User: The target is a domain of unknown function (DUF) from an unclassified Butyrivibrio, annotated from an E. rectale gene description.

Target sequence: MHNYLRAIGFENFKSRDDIQQLIAMTVQQADSRSYVTKDGEKLLGEFCKDFADGIGICVCGEFNEQDKFLYDYYYPYVRGTRITTEEDITVSRHASRESYAGVCDDLRVGVTVIFYLQNMIPYIKVQNENRFPIRGTTLTMSALSLKGTIMMPIAKTDSDKNFAKKRTREREKLMHKARKGDETAMETLSIDDMDTYSALSKQIKTTDIYTLVDNYFMPHGVECDQYNVMGEIMECHEETNSLTGQTLEIMTINCNELIFDVCINKKDLLGEPMPGRRFKGTIWMQGFVNYPDA

Starting minibinder: SKERKEELEVLFLYVKYKFRKLEFNLKSLLEIIEERLEESDDDDDSSKRLRRIYERLVKFIKEMNEEKEEVLKKLQKEIDEA

In silico complex, binder last:
């Protein structure tokens, strides 16, 4: 049983028979069917079925010489609603099966983000066409969660929020100049970053810093696609798993301008989600890569 | 208490996150300066200026990481005692 089945409302599907029923149903009633030849000989298939809008199960495997589908693995998913980043990604195959991890170079959260690749068939097609390296991809991030807590908003004024955004934009502008060889920009950046550290060091030494905690994005383990996060809810809504009737909560999270959707079983969410409140939880990060037509 | 322990755990993650972001920013700048220094002559005034900035940043990152480790160790002890 996949641990994250619970996140999409399958918490009572525990037996081998239950899982086989889900797999068979997904293959038979798939909303999306995708195929690709790999290494000139293997025909891979991916069958995905929604059990709520953009939320469901993908079953992956290969076809033998008699055109019989040989099941390999499945995973639960949630499709995101936003373009999270336009930065480049790197994809690598998992050791034991035809599934993939992606690595996102957008480092706004101070770490390279590892994610489970949702759309491997298009990736393999681009690889077959020898189109790598490819520029102009975008990435939609989304995540499943098994446990979350809703936190009330922090006490920050609109002026405070606008000042922080201005500083971020100014730093990005200076970094652009520095990459082009502007030595004054390099010196200004070094002074500004040292000042940022001095301010942080001072704040840490006071007992009131924890009342100002606004967001964080931290790996849950070494080199894994799971994270401990706190971020602001931009919007949220409920969905219902069409097979089980279980209520799911979908939240669009802003974590330091990294924007992604989180799906959690409503029974595993403590507190009432609402735009402006914050989500705190552990998530399994997934990604859907959007390839340019050219 | 349980509530206090949870607050300390949130603070621990936040502090760790803030230091990580700052270290990333500093190292990104350091890499840009390194590339510039590799392309320039050692004897001109521009190269000497950049080398001073580079050396200051390297020392600063070291001092920052030492403080980070001290702070996180104290917070972990408080978490364990709560």

Where does the binder sit?

Expert: Its two helices lie against a largely helical stretch of the target, from R171 to L212. Helix 1 also reaches the target's strands and loops around G110 and M218. These structures and the effects of all mutations are computed predictions, not measurements. Each variant is compared with the parent, the best design so far.

User: What do I32Y and F60R do together?

Expert: The variant is predicted to bind worse. In helix 1, Y32 trades target M175 and A178 for G181 and M186. In helix 2, R60 leaves target Y197 and hydrogen-bonds to the backbone of L189 and S190. Putting a charge where a ring met nonpolar surface may be costly, but either mutation could be responsible.

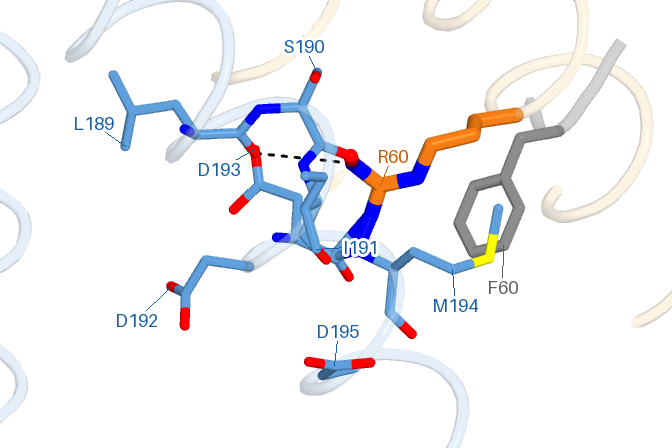
F60R near target L189, S190 and M194, with the old side chain gray, the new one orange and target residues blue. Only one of the repeated predictions is pictured each time, with dashes for its possible hydrogen bonds; a bond that most other predictions lack is treated as absent in the text.

User: How about K21R with I32L?

Expert: Predicted binding is weaker. R21 touches target G110 as the lysine did, while L32 keeps target A178 and R179 but loses M175. Leucine's different branching might fit this helix less well, though its effect cannot be separated from K21R.

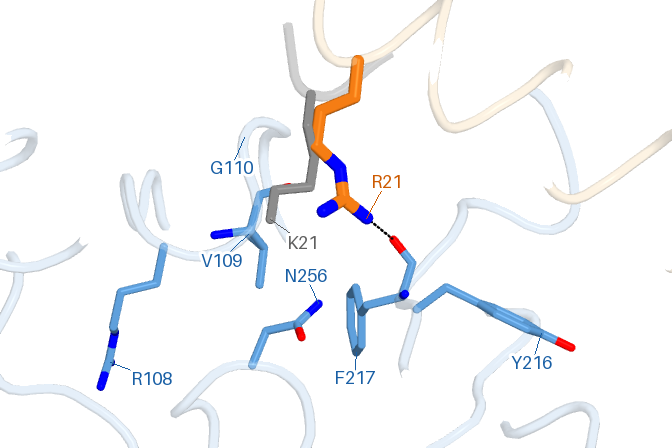
K21R beside target R108, V109 and G110.

User: And F19A with I32A?

Expert: Predicted binding is about the same. A19 gives up the ring's contacts with target Y197, L200 and I204, and A32 retains only target A178. Either that nonpolar bulk is dispensable or the two mutations offset each other.

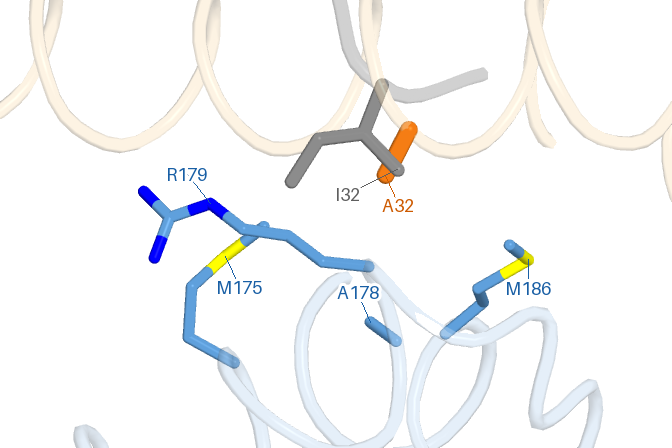
I32A among target M175, A178 and R179.

User: What happens with V10F and L26V?

Expert: This pair is predicted to bind more weakly. In helix 1, F10 adds target Y216 to its V213 contact, and V26 still meets target D193. Binder L13 and K16 lose target Y216 and M218, respectively, so the ring may displace its neighbors. Valine also favors helices less than leucine does, leaving both mutations suspect.

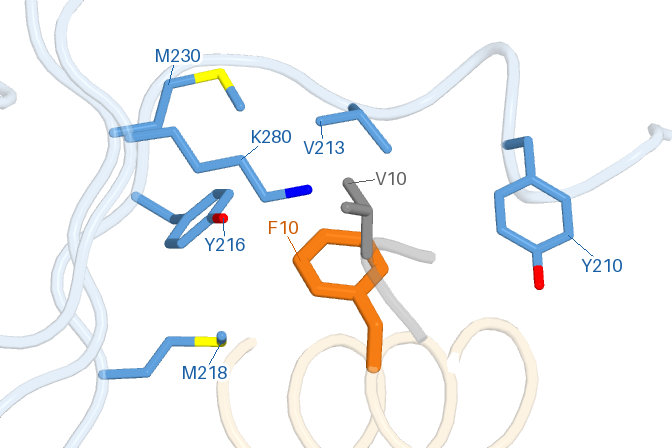
V10F near target V213, Y216 and M218.

User: What about Y17H and F24G?

Expert: The design is predicted to bind worse. Binder Y17 lay along target N215 through M218, whereas H17 touches only V109 and N256. G24 loses the ring that rested on target L107 and G110, and glycine may also loosen helix 1.

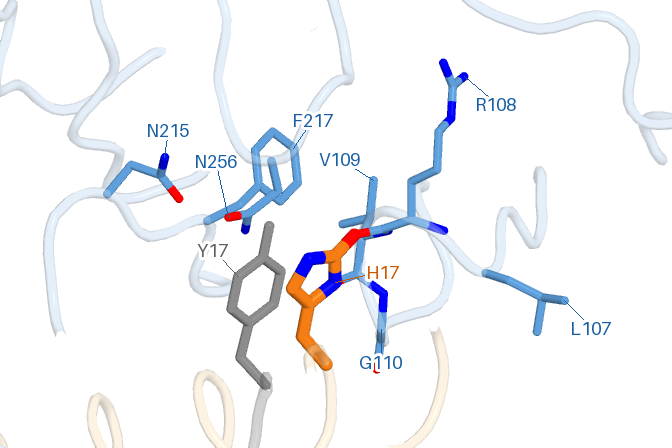
Y17H near target V109, N215 and N256.

User: And Y17S alone?

Expert: There is little change in predicted binding. Serine still touches target Y216 and M218, and replaces the hydrogen bond to N215 with one to the F217 backbone. The tyrosine ring therefore seems dispensable, suggesting that the previous loss came from F24G or from histidine specifically.

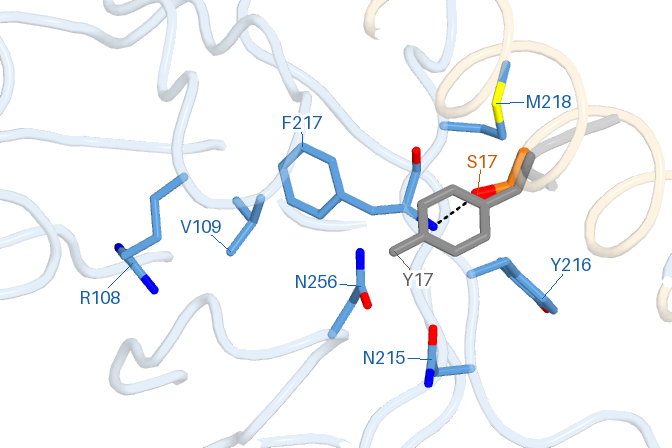
Y17S alongside target Y216, F217 and M218.

User: What do R4F and L50Y give?

Expert: They leave predicted binding roughly level. Neither side chain at binder position 4 makes lasting contact with the target. In helix 2, Y50 keeps target E183, adds M186 and hydrogen-bonds to the G181 backbone. Binder R36 meanwhile loses target M186, so contacts may simply be redistributed.

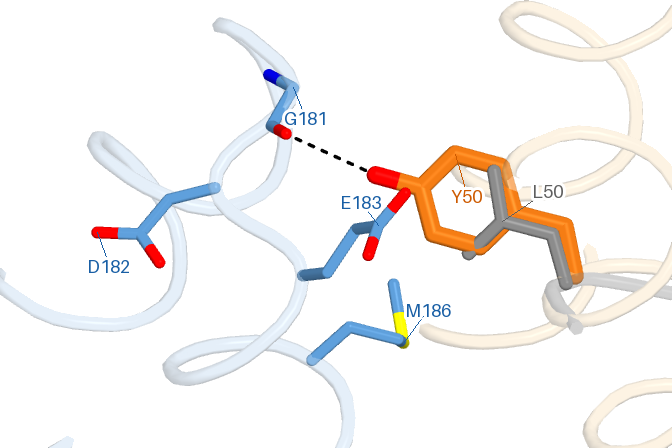
L50Y near target G181, E183 and M186.

User: How does R20L fare?

Expert: It is predicted to bind about as well, so the starting design is still the parent. Leucine keeps target M218 and exchanges P219 for V111. Its hydrocarbon plausibly stands in for the nonpolar stem of arginine.

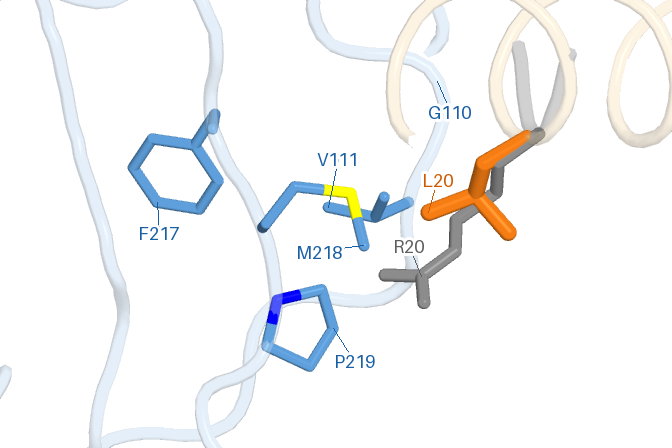
R20L beside target V111, M218 and P219.

User: What about E7M with I32A?

Expert: This variant is predicted to bind more tightly and becomes the parent. Near the start of helix 1, E7 only grazed target Y210, while M7 settles against it, as suits a flexible nonpolar chain beside an aromatic ring. A32 keeps target A178 and R179, and binder S28 takes over the contact with target M175. The smaller alanine may let the helices nestle together, but neither mutation appears alone, so the credit belongs to the pair.

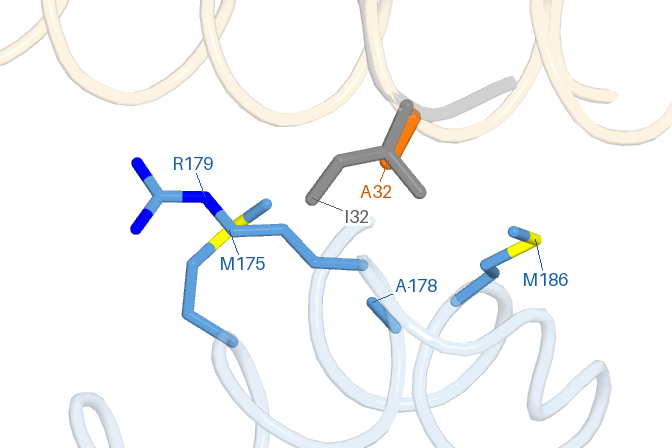
I32A facing target M175, A178 and R179.

User: What does K18R do on that parent?

Expert: Predicted binding hardly moves. Arginine rests on target L200 as lysine did and adds a hydrogen bond to Q203. That bond may gain little because it competes with water.

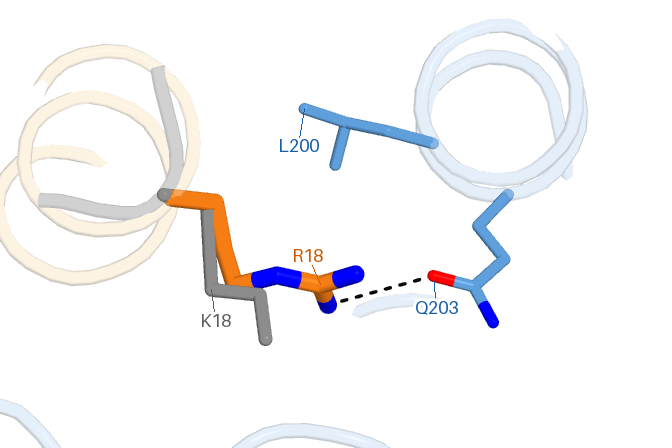
K18R next to target L200 and Q203.

User: And V10D?

Expert: The prediction is for similar binding. In this parent, V10 touches target Y210 and K280. Aspartate leaves Y210, meets M230, hydrogen-bonds to Y216 and forms a salt bridge with K280. The polar partners may just repay the cost of bringing a charge into the interface.

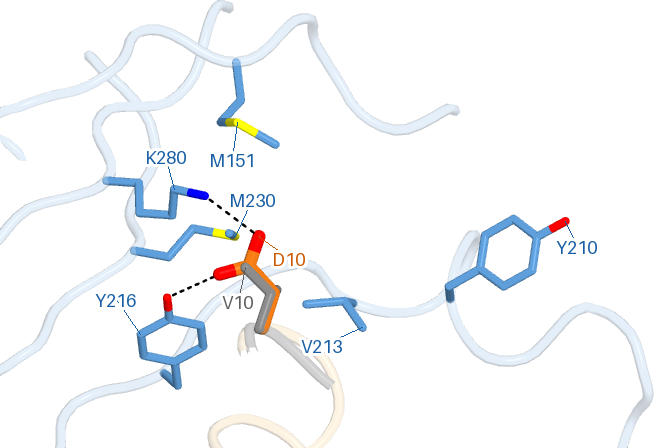
V10D among target Y210, Y216, M230 and K280.

User: What happens with N25H?

Expert: Predicted binding is essentially unchanged. Midway along helix 1, histidine preserves the contact and backbone hydrogen bond with target R171. It also bonds to the backbone of target L107, with no evident benefit.

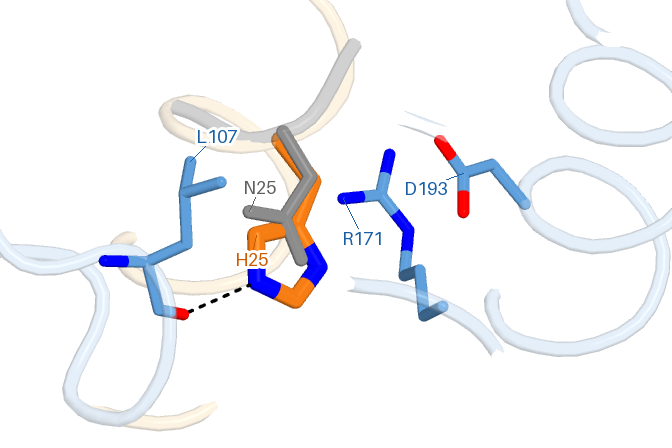
N25H near target L107, R171 and D193.

User: How about K16R?

Expert: It is predicted to bind much like the parent. Both long, positive side chains lie against target M218, so they appear interchangeable. Farther away, binder R36 loses its salt bridge to target E183 without an apparent penalty.

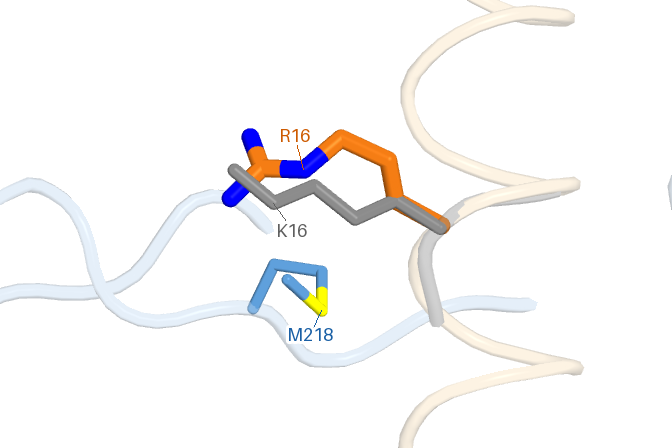
K16R beside target M218.

User: What do M7R and Y17S do together?

Expert: Predicted binding stays comparable, and the parent still carries only E7M and I32A. R7 maintains the contact with target Y210, suggesting that a long side chain other than methionine can serve. S17 loses target V109 and N215 but again hydrogen-bonds to the F217 backbone.

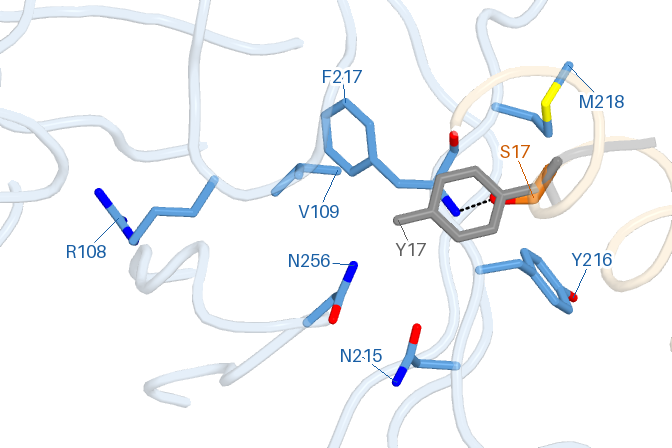
Y17S near target V109, N215 and F217.

User: And F60L?

Expert: Predicted binding is stronger, and the mutation is kept. Leucine touches target M194 and Y197 just as phenylalanine did. Elsewhere on helix 2, binder E67 gains contact with target S201, while binder L57 loses target M194. A smaller nonpolar side chain may seat the helix more comfortably, but the contacts alone do not explain the gain.

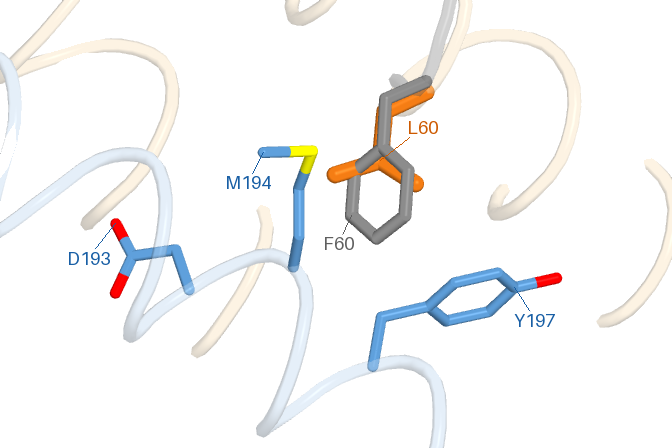
F60L beside target D193, M194 and Y197.

User: Which design is best overall?

Expert: The one carrying E7M, I32A and F60L, which is predicted to bind far better than the start and has a confidently modelled interface.

Final sequence: SKERKEMLEVLFLYVKYKFRKLEFNLKSLLEAIEERLEESDDDDDSSKRLRRIYERLVKLIKEMNEEKEEVLKKLQKEIDEA

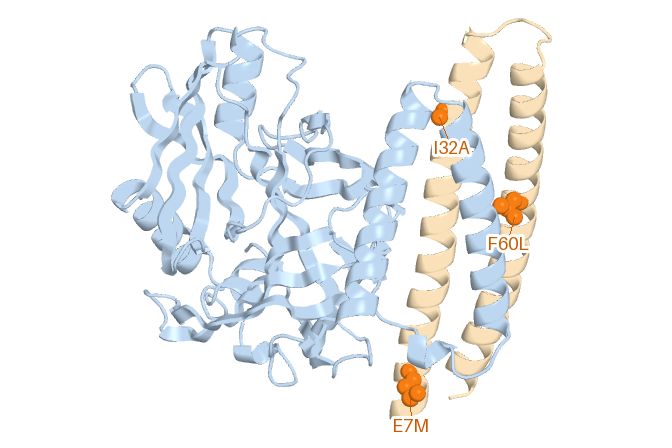
The final complex, with the target pale blue, the binder pale orange and the side chains changed by E7M, I32A and F60L as orange spheres.

User: What does this target want from a binder?

Expert: The predictions favor a long, largely nonpolar face with modestly sized side chains. On helix 1, that means a long chain at position 7 against target Y210, together with alanine at 32 against target A178. On helix 2, leucine at 60 suits target M194 and Y197 better than phenylalanine.

Binder F24 covers target L107 and G110, binder L29, I33 and L50 gather around target M186, and binder E67 hydrogen-bonds to target Y197 and S201, though no variant isolates their contributions. Binder positions 10, 16, 17, 18, 20 and 25 each tolerate a substitution, but new hydrogen bonds there bring no clear predicted gain.

The predictions argue against tyrosine or leucine at 32, arginine at 60, phenylalanine at 10 and glycine at 24, with the caution that each comes paired with another mutation. Overall, they favor refining the nonpolar fit over adding bulk or polar bonds.